The target was the DUF721 domain-containing protein from Thermosipho.

Target sequence: MQRLGDVLRELAKKNLFIKNLYVSTLSREHFEDVIGKPFNEHCKVVMFKDGVIYIECDDQLFVTELNFFREKIREKLNDRLGIYAIKKVVIRKKRRAINGL

Starting binder sequence: SNSFADFLDEYGNSGTRVIRIKDNTYTISSVRDDDTLTLRITRRDANGRTARATFIIDLTDPYGMPTTLTVEEDDQ

This is the structural model for those sequences.
Amino acid sequence: MQRLGDVLRELAKKNLFIKNLYVSTLSREHFEDVIGKPFNEHCKVVMFKDGVIYIECDDQLFVTELNFFREKIREKLNDRLGIYAIKKVVIRKKRRAINGL
Amino acid sequence: SNSFADFLDEYGNSGTRVIRIKDNTYTISSVRDDDTLTLRITRRDANGRTARATFIIDLTDPYGMPTTLTVEEDDQ
Repeated sequence: MQRLGDVLRELAKKNLFIKNLYVSTLSREHFEDVIGKPFNEHCKVVMFKDGVIYIECDDQLFVTELNFFREKIREKLNDRLGIYAIKKVVIRKKRRAINGL
Repeated sequence: SNSFADFLDEYGNSGTRVIRIKDNTYTISSVRDDDTLTLRITRRDANGRTARATFIIDLTDPYGMPTTLTVEEDDQ
């Protein structure tokens, strides 16, 4: 993903559409290194909207544990992006599709 | 709300845009076919070298994240 950052970083600074694509894509790719095991097997970046990165975990235990690191996650992701785009991190339990009702 | 998909509908419909930033020229090509958006972003530097990023986005994805990503460089 280093090469994607090289292609897009300057464009992302000038274009909101590209910024959102850049931030969501690179944060998803860098997230595994930022949080490490075991979190990276249970939690993933799912969305970026209005300066907020949303992370979903498959178990409430991981949500609770990861919440202690919200600010560190924000800082490390912004460092890897090379732009200050993430203002807040939200961690929540993964929602399940409801079949039938 | 599904604001990422709404943003792409506004900015990511079929077309080609050229944006110049300093010595770099960016060509943004998008092609929409039903619920699939293909974005191709090519950067040309001052020396004429190009690099390209291609995203394939499934617009039915409730999170609006790219489903395929490729990066190519034509450095000499």

The structures and binding effects described here, however plausible, were computed rather than measured.

After the replacements L39Y and M65W in the first trial, the binder was predicted to hold the target more loosely than the starting design did. Binder L39 had rested against target F17, and binder M65 had reached from a loop to target S24, R28 and V46. The bulkier aromatic side chains may have crowded these sites, but the variant could not be placed reliably. The starting design remained the parent sequence, the one on which the next trial was built.

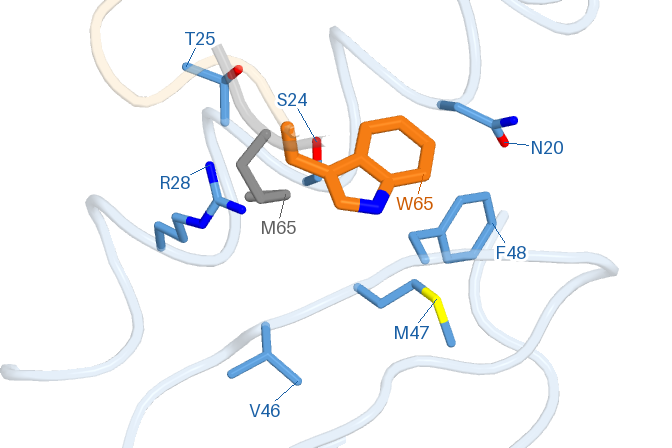
M65W is shown with the old side chain in gray, the new one in orange, and target residues including S24, R28 and V46 in blue. In every panel, a dashed line is a polar contact in that particular model; the description keeps to bonds found in a majority of the models.

When it came to Y11P and V71R, predicted binding got worse, and neither was kept. Binder Y11 had leaned on target F17, and binder V71 on target R3 and L4. No dependable model of the new contacts emerged. Proline may have disturbed the binder's helix, and arginine may have brought a positive charge too near target R3.

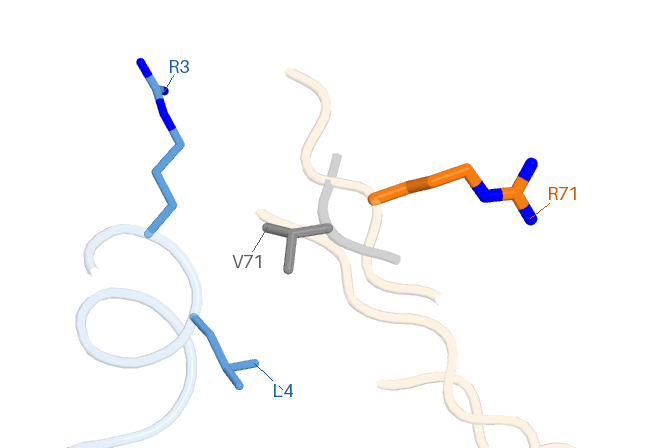
V71R is overlaid on the parent pose beside target R3 and L4.

Under the F7L and I57L variant, interaction with the target was predicted to be favoured. In the binder's helix, L7 touched target L16 and F17, where phenylalanine had touched only F17. On the fourth strand, binder L57 reached target L21, whereas isoleucine had made no steady contact. Binder F4 also gained target F17 and binder A53 gained target L8, although binder Y63 lost its contact with target V46 and its hydrogen bond to target E56. Broader hydrophobic coverage probably outweighed those losses, and both leucines entered the parent sequence.

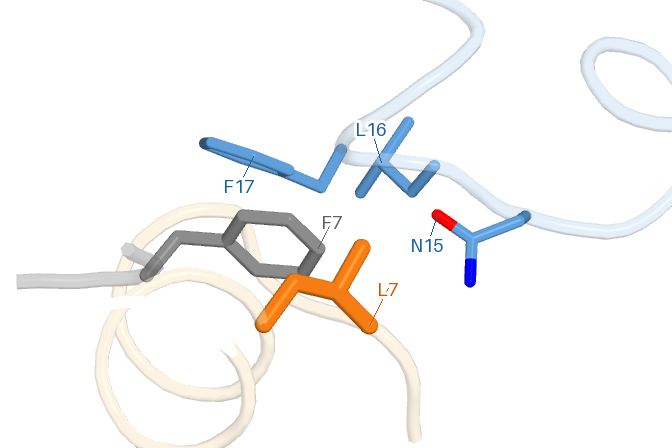
F7L is shown near target N15, L16 and F17, with the old binder laid onto the new pose.

After F55L and G64Y, the modelled binder held on about as tightly as the parent sequence, which was retained. The ring of binder F55 had lain against target L4, L8 and L21, while the smaller leucine only grazed target L4, L8 and T25. Binder Y64 merely brushed target L21, as glycine had. The thinner packing did not explain the level outcome.

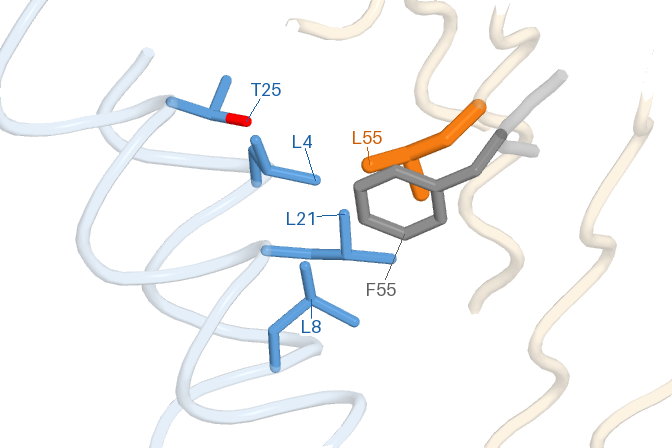
F55L is shown among target L4, L8, L21 and T25.

With T67K and E73P, computed binding got better, and both were carried forward. Binder position 67 made no steady contact in either form, and proline at 73 gave up the glutamate's faint touch on target R3. These contacts offered no reason for the gain.

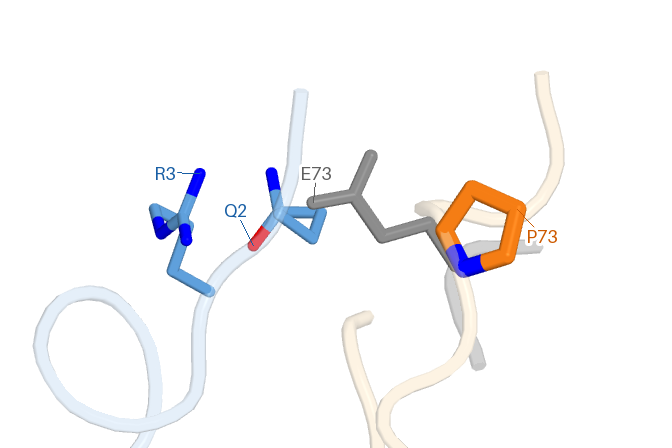
E73P is shown beside target Q2 and R3.

Under Y11M and R17I, the predicted interaction was strongly disfavoured, and the pair was dropped. Binder Y11 had hydrogen-bonded to target N15 while resting on target F17, and binder R17 had skimmed that same N15. Methionine has neither the ring nor the hydroxyl of tyrosine, which may have mattered, though the variant's placement was too uncertain to tell.

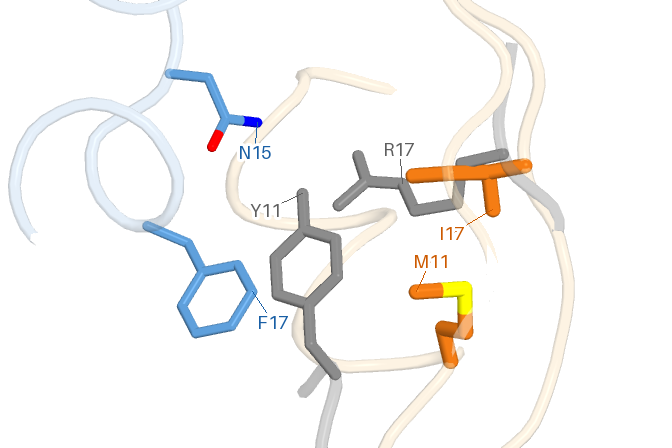
Y11M and R17I are overlaid on the parent pose near target N15 and F17.

After I41Y and Y63F, the binder was expected to hold on far more loosely, so the parent sequence stood. Binder I41 had nestled against target L8 and I18, and binder Y63 against target V46 and M47. No reliable complex was found. A large tyrosine with a polar tip may have fitted poorly among aliphatic side chains, but the hydroxyl removed at binder position 63 could also have contributed.

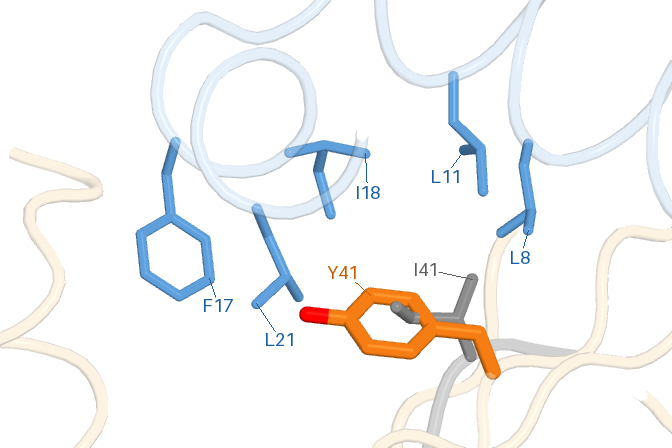
I41Y is shown among target L8, L11, F17, I18 and L21.

When it came to L7F and P73R, modelled binding got worse, and both were discarded. Restoring phenylalanine at binder position 7 kept target F17 but lost target L16, and binder I41 slipped away from target I18. Neither proline nor arginine at 73 engaged the target steadily. This suggested that branched leucine suited the target's L16 and F17 better than a flat ring did.

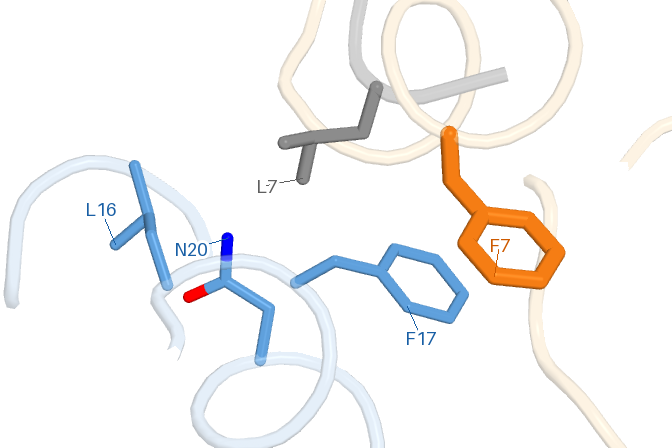
L7F is shown beside target L16, F17 and N20.

Under Y11P and M65P, the computed interaction was heavily disfavoured, leaving the parent sequence unchanged. The replacements removed the tyrosine that met target N15 and F17 and the methionine that met target S24, R28 and V46. Proline is short and constrains the backbone, so it probably could stand in for neither, although no trustworthy pose showed this.

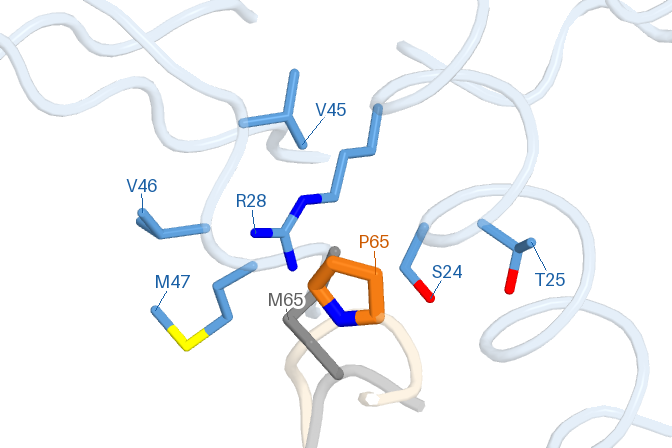
M65P is shown near target S24, R28, V46 and M47.

After L7F and Y63D, the binder's predicted hold was looser than that of the parent sequence, and neither was adopted. Binder F7 again missed target L16. Binder D63 traded the tyrosine's packing against target V46 and M47 for a salt bridge to target K49. Elsewhere, binder D74 paired with target R3 and binder S3 touched target L16, but binder Y11 lost target N15 and F17, and binder I41 lost target I18. The new charge pairs apparently did not repay the lost packing.

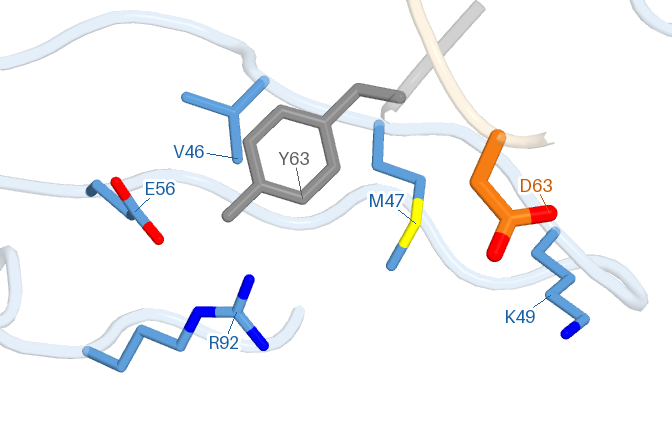
Y63D is shown with target V46, M47, K49, E56 and R92.

With I21N and R43Y, predicted binding got much worse, and the variant was set aside. Binder I21 had covered target L11 and K14, while binder R43 had lain along target V7 and hydrogen-bonded to the backbone of target D6. The new arrangement was unresolved. Polar asparagine was plausibly a poor neighbour for leucine, and tyrosine may have lacked arginine's flexible reach to the backbone.

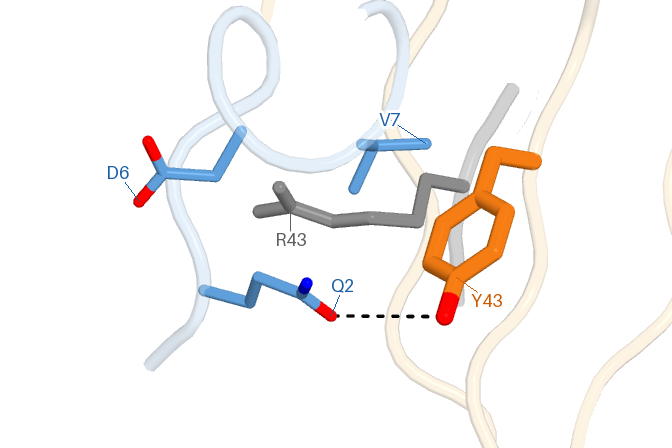
R43Y is shown beside target Q2, D6 and V7.

Under G12A and T68S, the modelled interaction was favoured, and both joined the parent sequence. Neither position touched the target steadily before or after, yet binder F4 gained target N20 and L21, and binder A51 gained target V7. Alanine supports a helix better than glycine, so a steadier helix was one possible cause, though its effect could not be separated from that of T68S.

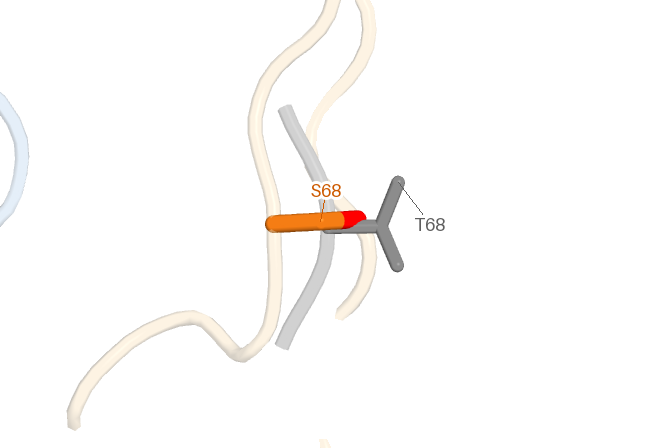
T68S is shown with no target residue close enough to draw.

After A5P and R40N, the binder was predicted to grip more tightly than the parent sequence, and took its place. Both positions lacked steady target contacts in either form. Binder L69 gained target L8 while binder I41 lost target I18, an exchange that did not clearly account for the improvement.

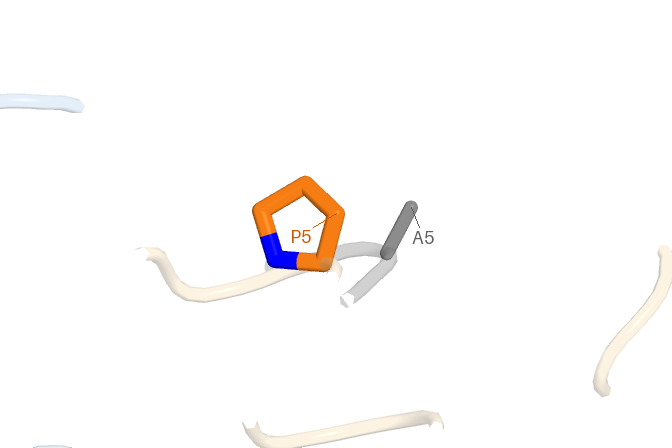
A5P is shown without target residues, as none lay near enough.

When it came to Y11E and R43K, computed binding got worse, and neither was retained. Binder K43 preserved arginine's hydrogen bond to the target D6 backbone and its contact with target V7. Binder E11, however, lost target N15 and F17, and its helix neighbours F4 and L7 also gave up contacts, despite some gains along the strands. Loss of the tyrosine therefore seemed the likelier cause.

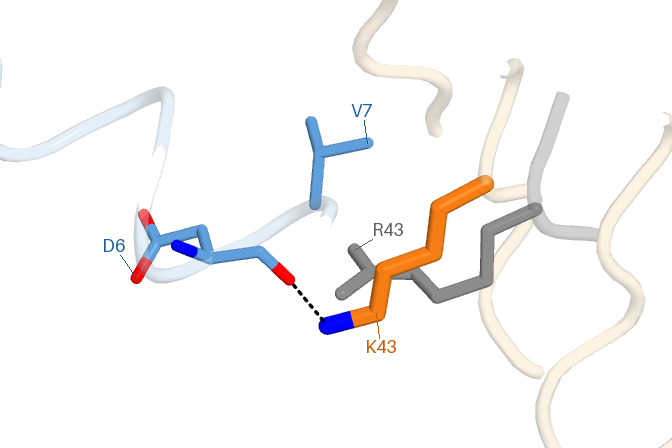
R43K is shown next to target D6 and V7.

Under S14G and D75S, interaction was predicted to be favoured, and this variant became the parent sequence. Both positions lay in binder loops without steady target contact before or after, so the interface left the gain unexplained.

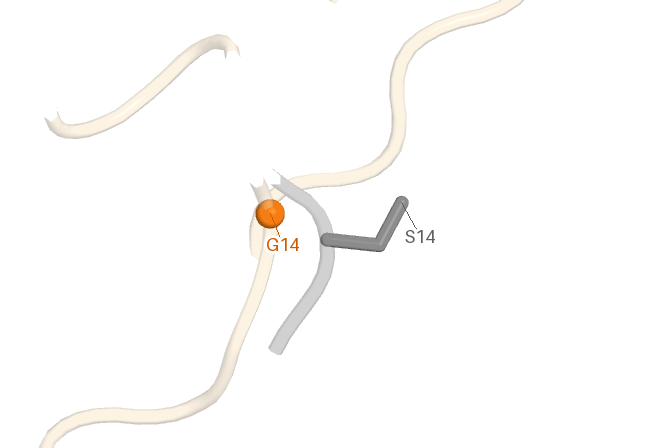
S14G is shown with no target residue within drawing distance.

After M65L and P66A, the modelled binder held on more loosely, and the parent sequence was kept. Binder L65 still met target S24, R28 and V46 but fell short of target M47, which the longer methionine had reached. Binder A66 kept the backbone hydrogen bond to target R28 but lost the proline ring's contact with target L21, and binder L69 lost target L8. Reduced hydrophobic packing was the probable cost.

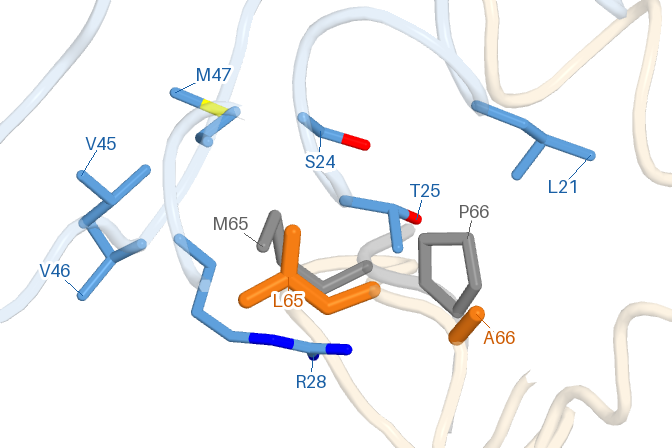
M65L and P66A are shown near target L21, S24, R28, V46 and M47.

With L39K and R43K, predicted binding got far worse, and both were rejected. The variant had no dependable pose. Lysine at binder position 43 had earlier preserved the contacts with target D6 and V7, so suspicion fell mainly on L39K, which put a charge where leucine had met the nonpolar ring of target F17.

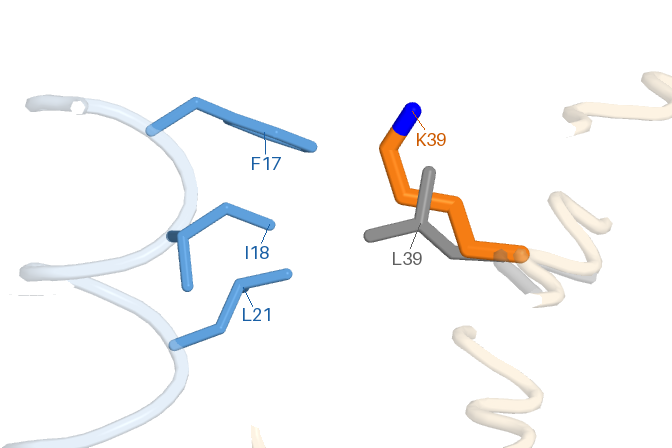
L39K is overlaid on the parent pose near target F17, I18 and L21.

The best design carried A5P, F7L, G12A, S14G, R40N, I57L, T67K, T68S, E73P and D75S. It was predicted to bind far better than the starting design, and its interface was modelled with confidence.

Final binder sequence: SNSFPDLLDEYANGGTRVIRIKDNTYTISSVRDDDTLTLNITRRDANGRTARATFILDLTDPYGMPKSLTVEPDSQ

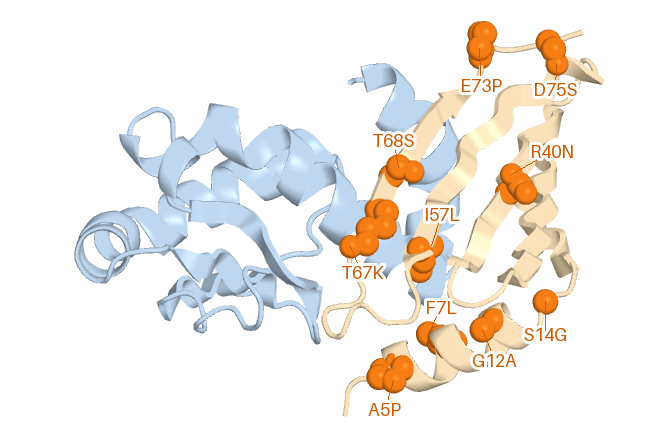
The final complex is shown with the target in pale blue, the binder in pale orange, and side chains that differ from the start as orange spheres.

The predictions favoured a broad hydrophobic binder face against the target's helices, although paired replacements left each residue's share an inference. Binder F4, L7, L8, Y11 and L39 gathered around target F17, with leucine at 7 also reaching target L16 and tyrosine at 11 hydrogen-bonding to target N15. On the strands, binder I19, I21, Y26 and I28 covered target L11, while binder I41, F55, L57, L69 and V71 together supplied nonpolar side chains for target L4, L8 and L21. Binder position 43 appeared to suit a long hydrogen-bond donor for the target D6 backbone. In the loop, an aromatic Y63, a long, flexible M65 and the ring of P66 served the target patch formed by L21, S24, R28, V46 and M47.

The predictions went against variants that replaced binder Y11, restored phenylalanine at 7, put polar, charged or bulkier side chains at 21, 39, 41 or 71, altered M65 and P66, or traded packing at 63 for a salt bridge. Most of the favoured replacements lay outside the contact surface and left that hydrophobic face in place.